Researcher: The binder, a nanobody, covers a mostly helical surface and adjoining loops on a DUF2513 domain-containing protein from Apilactobacillus. Numbering runs sequentially along each chain.

The target is MKLNHECVRKCLLVLENNIGVANAVDSKKLINALDYDKDESFYALQKLSEGGFIVGGPTVLYPVGGAQKHYAPITDITWKGHEYLDAIRDDKIWKKAKSATSSLKSVSLSVMKDVASHFLTEYIKGNLM

The starting nanobody is QVQLVESGGGLVQAGGSLRLSCAASRRTDLLDRMAWFRQAPGKEREFVAKIRWYSGSTTYGDSVKGRFTISRDNAEYLVYLQMDSLKPEDTAVYYCAARVINNLNLPEDYYNYWGQGTQVTVSS

Here is the predicted structure of the unmutated complex.
């Protein structure tokens, strides 16, 4: 399944607004609240967790009898997750990151984070000049 | 706090057309969907149309289906209501509403931010 980076961004923005100290987000509630295909949202959160951007979230278990979806709570946005979120929160920077990667068949979270961080740094340098 | 500002209301003759606009600003990053409601004097508020922000999927109230069209401009955070074949019974204050996912416990189809409304008057 191809990663939907718009969905990833929305997941992080909603999580930031809903995760507090000592409380978690129900990952199934989050998937159901979003205006994206449920499998796209599941996959976005799964990759955020595997990439170390969030703690917890949905995964697939492989017990005897076949694959089973598991909806673990999301307990935190990691330092890496906050760095990415801070780079992509601004619509102008997000548009530039998408435009810069639009010709590629697929882009990893790590690549998109590096691209977005580059444009944020350039924006800051431009305002300091 | 999301702010919603309607515009485009006014006086129009029956059979005419009018286009309402609603501009959303501040904290629009959590915007999930937008809608139009209307309220005529002495009547309950009535659902007119809604649009899901990402997919663009639309739903209409039965009284306006086929005559009204909701659309949006994602880049500018604008939503429009094109009203064609207007009737005197369309006379109402039209409200823009937004569902913003600032709380995951929001009920389905709950709109937590509202504009102040714009008057539409359709004369015979």
């Amino acid at each position: 399944m191809k990663l939907n980076h718009e969905c990833v961004r929305k997941c992080l923005l909603v999580l930031e607004n809903n995760i507090g100290v000592a409380n978690a987000v129900d990952s199934k509630k989050l998937i159901n609240a979003l205006d994206y295909d449920k499998d796209e949202s599941f996959y976005a959160l799964q990759k955020l967790s595997e990439g170390g951007f969030i703690v917890g979230g949905p995964t697939v278990l492989y017990p005897v009898g076949g694959a089973q979806k598991h909806y673990a709570p999301i307990t935190d946005i990691t330092w890496k997750g906050h760095e990415y979120l801070d780079a992509i929160r601004d619509d102008k920077i997000w548009k530039k990151a998408k435009s810069a990667t639009s010709s590629l068949k697929s882009v990893s979270l790590s690549v998109m984070k590096d691209v977005a961080s580059h444009f944020l740094t350039e924006y800051i340098k431009g305002n300091l000049m | 706090q999301v702010q919603l500002v309607e515009s485009g209301g006014g006086l129009v003759q029956a059979g005419g057309s009018l286009r309402l606009s609603c501009a959303a600003s501040r904290r629009t990053d959590l915007l999930d969907r937008m809608a139009w409601f209307r309220q005529a004097p002495g009547k309950e508020r009535e659902f007119v149309a809604k649009i899901r922000w990402y997919s663009g999927s639309t739903t209409y109230g039965d009284s306006v289906k086929g005559r009204f069209t909701i659309s949006r401009d994602n880049a500018e955070y604008l939503v429009y209501l094109q009203m064609d074949s207007l009737k005197p019974e369309d006379t109402a204050v039209y409200y823009c509403a937004a569902r913003v996912i600032n709380n995951l416990n929001l009920p389905e189809d709950y709109y937590n931010y509202w504009g102040q409304g714009t008057q539409v008057t359709v004369s015979s």

Modeller: All structures and outcomes here are computed predictions, untested by experiment.

Researcher: Binder Leu30 in CDR1 packs against target Leu13, Val14 and Asn17. Tyr54 in CDR2 lies against target Asp35 and Tyr36, hydrogen-bonding to Asn4 and Asp35. Could Leu30 to Val with Tyr54 to Arg tighten the hold?

Modeller: Yes, a tighter hold is predicted, making this the current lead. Val30 keeps the same partners. Arg54 keeps the packing and bonds to Asp35's backbone, though binder Arg52 loses its salt bridge to Asp35. Positive charge may suit this acidic spot, but neither substitution can be credited alone.

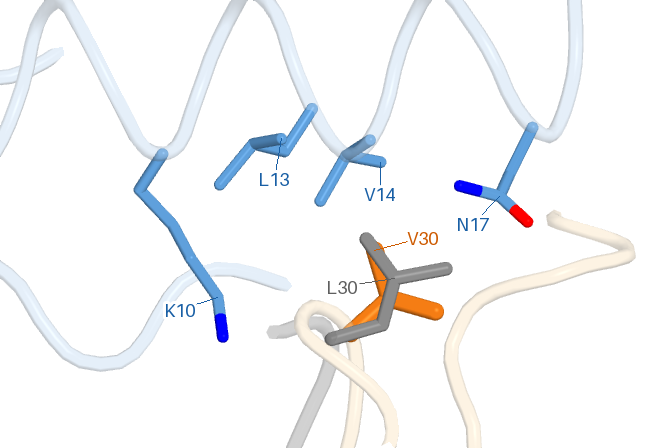
Leu30 to Val near target Leu13, Val14 and Asn17, with the old side chain gray, the new one orange and target residues blue. Dashes in these pictures mark polar contacts in a single prediction; only those that persist from model to model count as bonds in the text.

Researcher: Is binding enhanced by Arg54 to Tyr with Leu104 to Met? Arg54 lies on the Asp35 loop, while Leu104 in CDR3 touches target Asn18 and Leu30.

Modeller: No, predicted binding is greatly diminished, with no reliable placement. Losing arginine's charge or leucine's branched shape could be responsible.

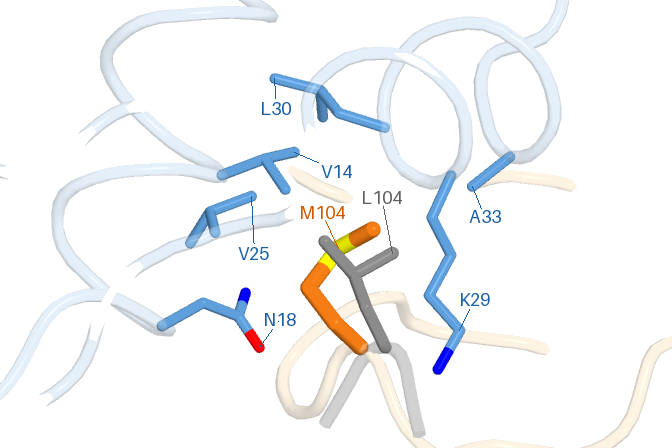
Leu104 to Met near target Asn18, Val25 and Leu30.

Researcher: Binder Arg52 rests against target Asp35. What would you anticipate from Arg52 to Ser?

Modeller: A steep predicted decline, leaving the pose uncertain. Serine probably lacks the reach and charge to complement Asp35.

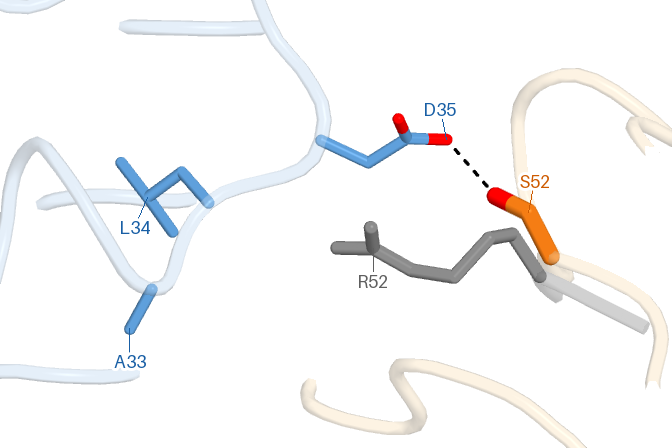
Arg52 to Ser near target Ala33, Leu34 and Asp35.

Researcher: Binder Val30 sits on target Leu13, Val14 and Asn17, and Asn102 grazes Asn17 and Asn18. Could Val30 to Leu with Asn102 to Val strengthen the grip?

Modeller: No, the modelled grip is far looser, without a dependable pose. Leucine was accommodated in the starting design, so losing the polar Asn102 may contribute.

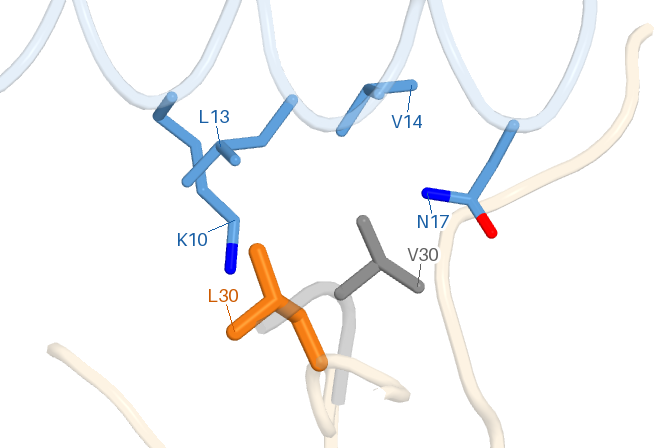
Val30 to Leu, overlaid on the earlier pose, near target Leu13, Val14 and Asn17.

Researcher: Binder Asp32 only brushes target Ala33. Does Asp32 to Leu enhance binding?

Modeller: No, it is predicted to fall sharply, and the docking becomes unclear. So light a contact doesn't explain this; perhaps aspartate supports CDR1's shape.

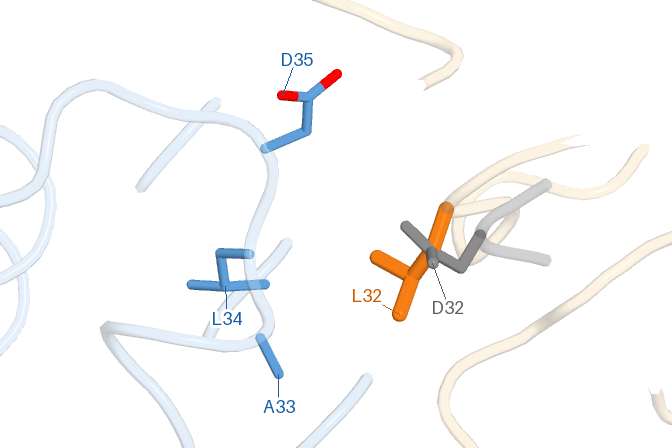
Asp32 to Leu near target Ala33, Leu34 and Asp35.

Researcher: What about Asp29 to Val with Asp32 to Asn? Binder Asp29 touches target Leu13, bonds through its backbone to Lys10 and sits near the like-charged Asp91. Asp32 skims Ala33.

Modeller: I'd expect a large decline, as no convincing complex emerges. Any relief of repulsion seems outweighed, though either substitution could be the cause.

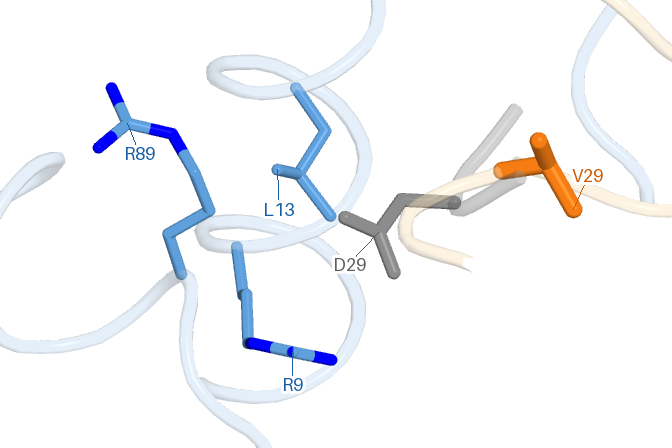
Asp29 to Val near target Arg9, Leu13 and Arg89.

Researcher: Binder Arg52 meets target Asp35, while Ile101 packs on Val14 and Ala33 and makes a backbone bond to Asn18. Could Arg52 to Gly with Ile101 to Lys hold tighter?

Modeller: No, the prediction is a much looser hold and an unresolved pose. Glycine removes a side chain and lysine brings charge to a nonpolar patch, both plausible costs.

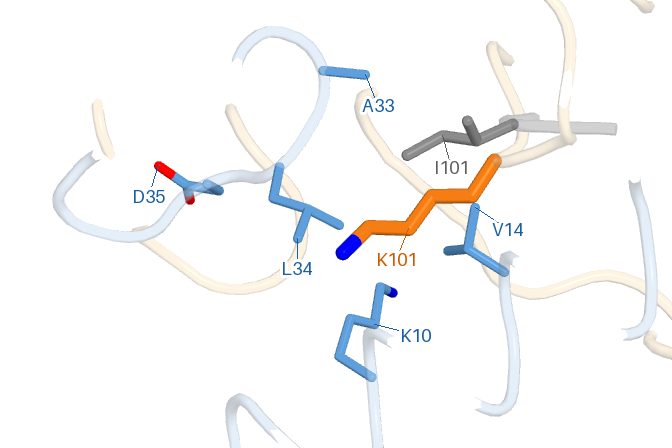
Ile101 to Lys, overlaid on the earlier pose, near target Val14 and Ala33.

Researcher: Binder Ser55 hydrogen-bonds to target Asp35 through both backbone and side chain, alongside Arg52's packing. Is binding enhanced by Arg52 to His with Ser55 to Tyr?

Modeller: No, computed binding is heavily diminished, with no trustworthy arrangement. Two rings may fit poorly around Asp35.

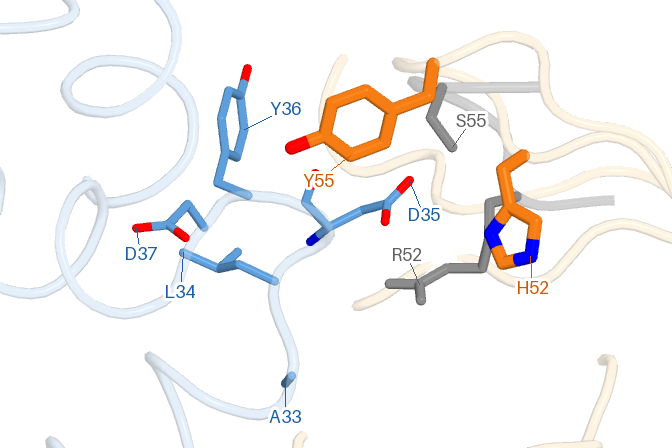
Ser55 to Tyr and Arg52 to His near target Asp35 and Tyr36.

Researcher: Binder Asn105 hydrogen-bonds to target Lys29, and Asn112 has no steady contact. What would you anticipate from Asn105 to Asp with Asn112 to Gln?

Modeller: A predicted improvement, and this variant becomes the current lead. Asp105 forms a salt bridge with Lys29, while Gln112 still makes no lasting contact. The charge pairing is the likelier reason, although it isn't isolated.

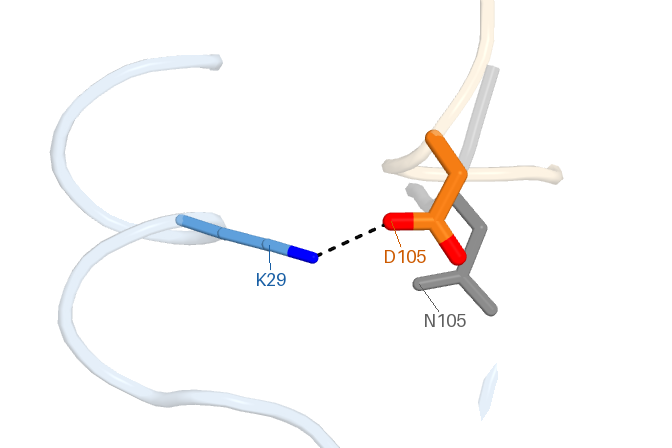
Asn105 to Asp near target Lys29.

Researcher: Could Arg54 to Tyr with Asn102 to Val give a tighter hold? These binder residues lie against target Asp35 and Tyr36, and lightly against Asn17 and Asn18, respectively.

Modeller: No, a far looser one is expected, with the placement in doubt. Both substitutions appeared in earlier losing pairs, so their effects remain entangled.

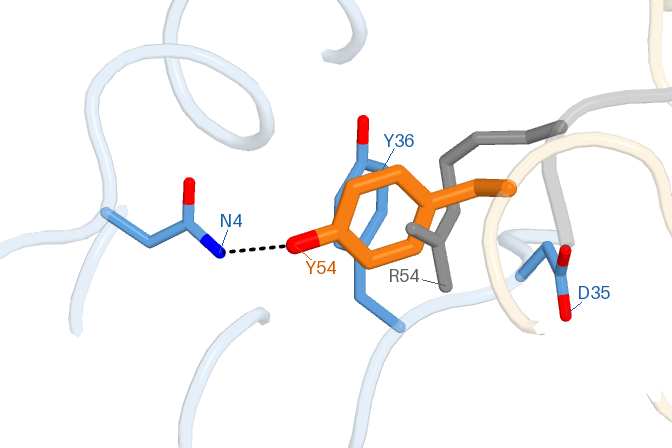
Arg54 to Tyr near target Asn4, Asp35 and Tyr36.

Researcher: Is binding enhanced by Asp32 to Tyr, at the faint contact with target Ala33, plus Arg54 to Lys, on the Asp35 loop?

Modeller: No, it drops greatly in the prediction, and no clear pose remains. Lysine keeps the charge but lacks arginine's broad hydrogen-bonding group; replacing Asp32 might also suffice.

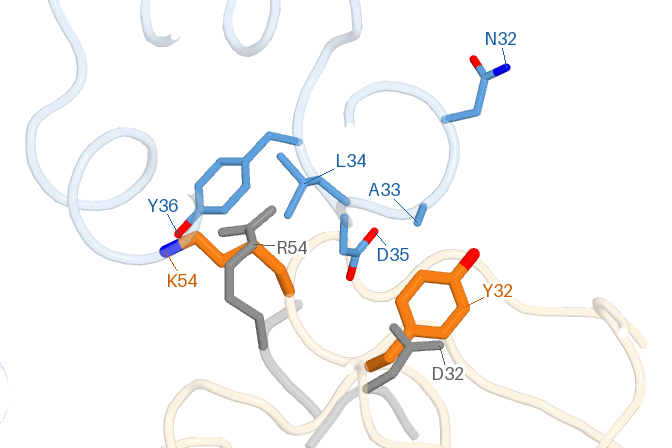
Arg54 to Lys and Asp32 to Tyr near target Ala33, Asp35 and Tyr36.

Researcher: Binder Arg52 packs on target Asp35 and Ser55 bonds to it. What would Arg52 to Lys with Ser55 to Arg do?

Modeller: A large decline is predicted. Yet Lys52 still touches Asp35, and Arg55 adds a salt bridge there and packs against Tyr36. These richer contacts don't explain the loss.

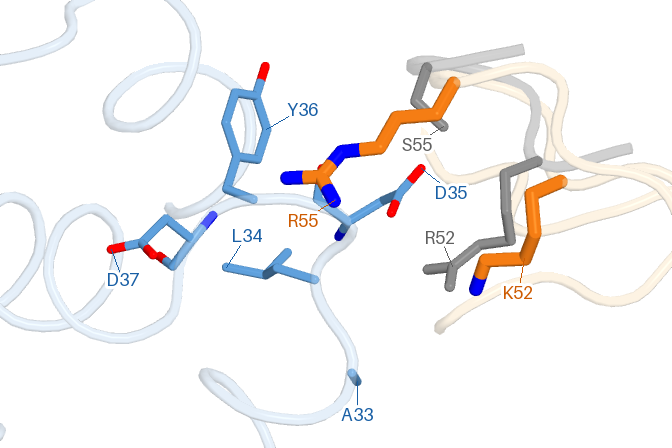
Ser55 to Arg and Arg52 to Lys near target Asp35 and Tyr36.

Researcher: Could Arg52 to Pro, at that same contact with target Asp35, tighten the hold?

Modeller: No, the modelled hold is much looser. Pro52 hardly reaches Asp35, which again suggests a need for arginine's long, charged side chain.

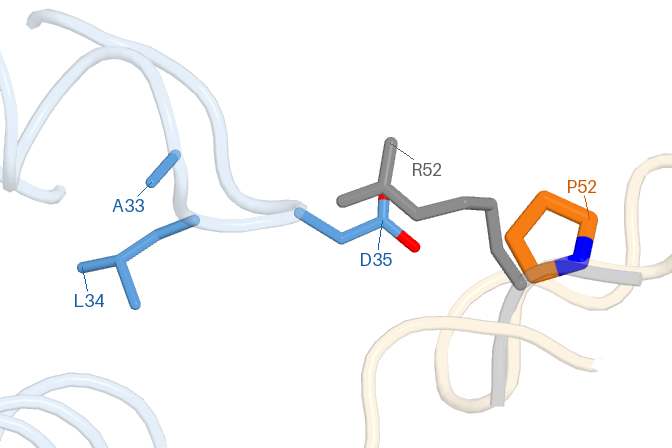
Arg52 to Pro near target Ala33, Leu34 and Asp35.

Researcher: Binder Asn103 bonds through its backbone to target Asn18. Does Asn103 to Asp enhance binding?

Modeller: No, predicted binding is diminished. The bond survives, so contacts offer no explanation; an unpaired negative charge may be costly.

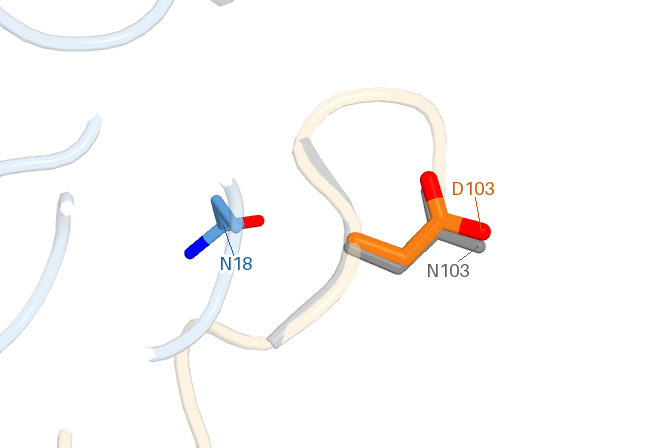
Asn103 to Asp near target Asn18.

Researcher: Binder Arg54 lies against target Asp35 and Tyr36, and Asp105 pairs with Lys29. What would you anticipate from Arg54 to Val with Asp105 to Tyr?

Modeller: A predicted decline. Val54 keeps the packing, but Tyr105 merely leans on Lys29. Both positions lose a charge that complements the target, which may explain it.

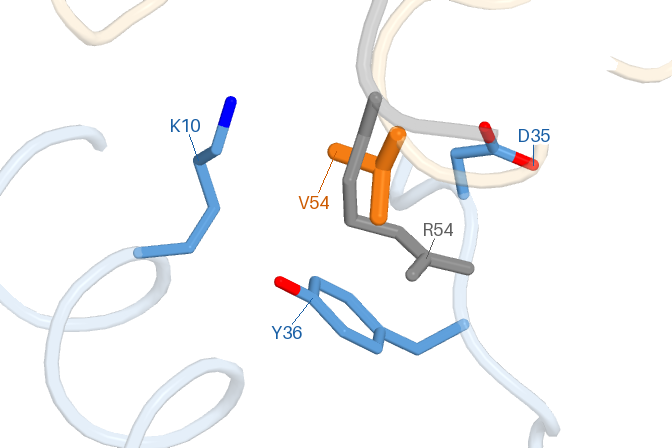
Arg54 to Val near target Lys10, Asp35 and Tyr36.

Researcher: Binder Ile101 packs on target Val14, its backbone bonding to Asn18. Could Ile101 to Leu firm up the grip?

Modeller: Yes, a firmer grip is predicted, so this becomes the current lead. Leu101 keeps both contacts, while binder Leu104 shifts its packing from Lys29 to Asn18. Leucine's different branching may seat CDR3 better.

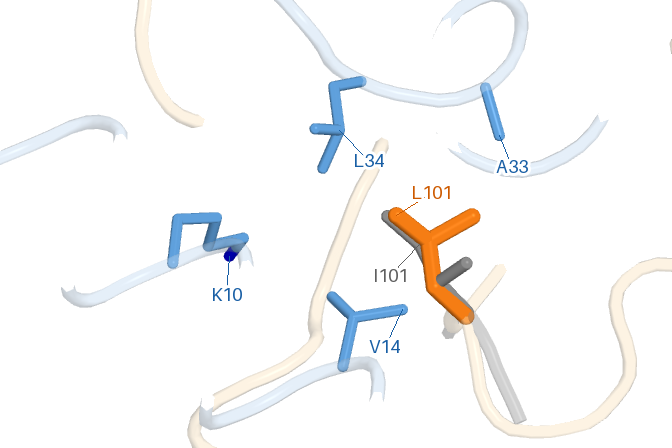
Ile101 to Leu near target Lys10, Val14 and Ala33.

Researcher: Is binding enhanced by Val30 to Ala, where the binder meets target Leu13, Val14 and Asn17?

Modeller: No, computed binding is diminished. Ala30 retains only Asn17, probably being too small to cover the two hydrophobic residues.

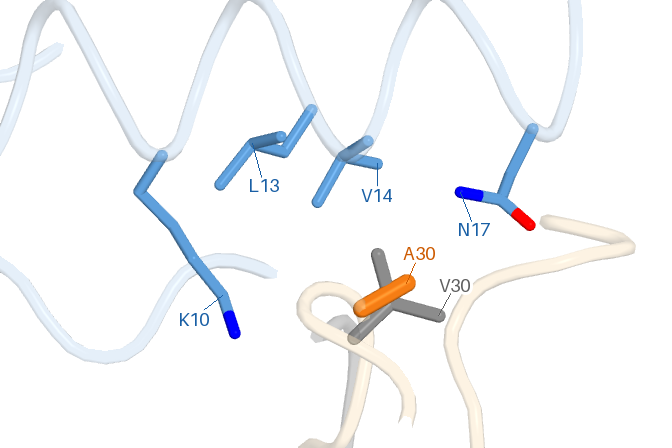
Val30 to Ala near target Leu13, Val14 and Asn17.

Researcher: And what would you anticipate from Val30 to Pro, against those same three residues?

Modeller: A severe predicted decline, with no credible pose. Proline's ring may distort CDR1.

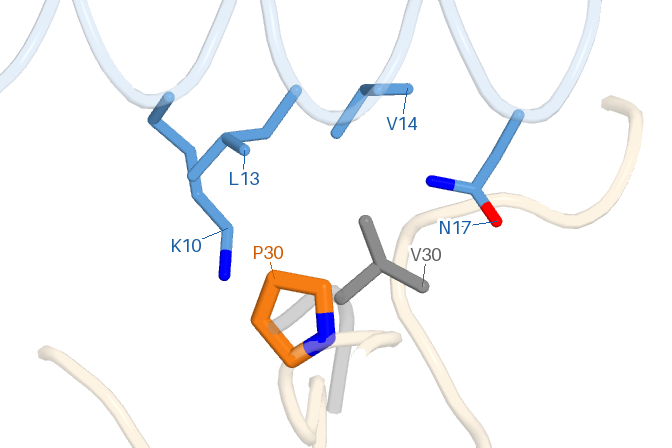
Val30 to Pro, overlaid on the earlier pose, near target Leu13, Val14 and Asn17.

Researcher: Which design comes out best?

Modeller: The one combining Leu30 to Val, Tyr54 to Arg, Ile101 to Leu, Asn105 to Asp and Asn112 to Gln. It has a confidently modelled interface and is predicted to bind far better than the start.

Its sequence is QVQLVESGGGLVQAGGSLRLSCAASRRTDVLDRMAWFRQAPGKEREFVAKIRWRSGSTTYGDSVKGRFTISRDNAEYLVYLQMDSLKPEDTAVYYCAARVLNNLDLPEDYYQYWGQGTQVTVSS

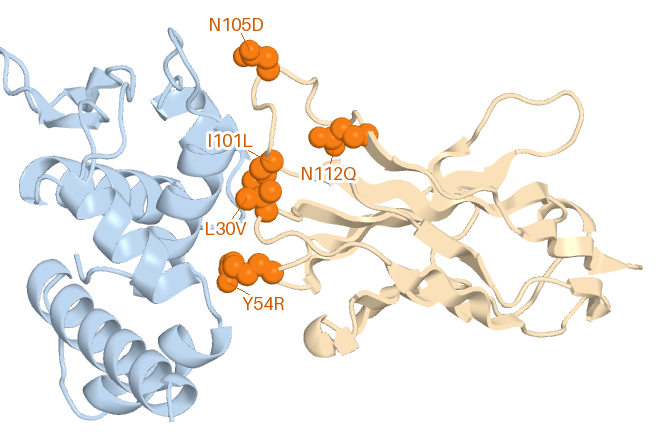
The final complex, target pale blue and binder pale orange, with side chains that differ from the start as orange spheres.

Researcher: What does this target want from a binder?

Modeller: The predictions favor aliphatic side chains on its helical patch: Val30 against target Leu13, Val14 and Asn17, Leu101 against Val14, and Leu104 against Asn18 and Leu30. Backbone hydrogen bonds link CDR1 to target Lys10 and CDR3 to Asn18.

They also favor complementary charges. Binder Arg52, Arg54 and Ser55 surround target Asp35, with Arg54 forming a salt bridge in the final model, while Asp105 pairs with target Lys29. The preferences at 54, 55, 104 and 105 rest only on paired substitutions.

In the binder, they argue against replacing Arg52, putting alanine or proline at 30, or adding negative charge at 103. Even the lightly touching Asp32 and Asn102 seem best kept, although Asn102 never changes alone.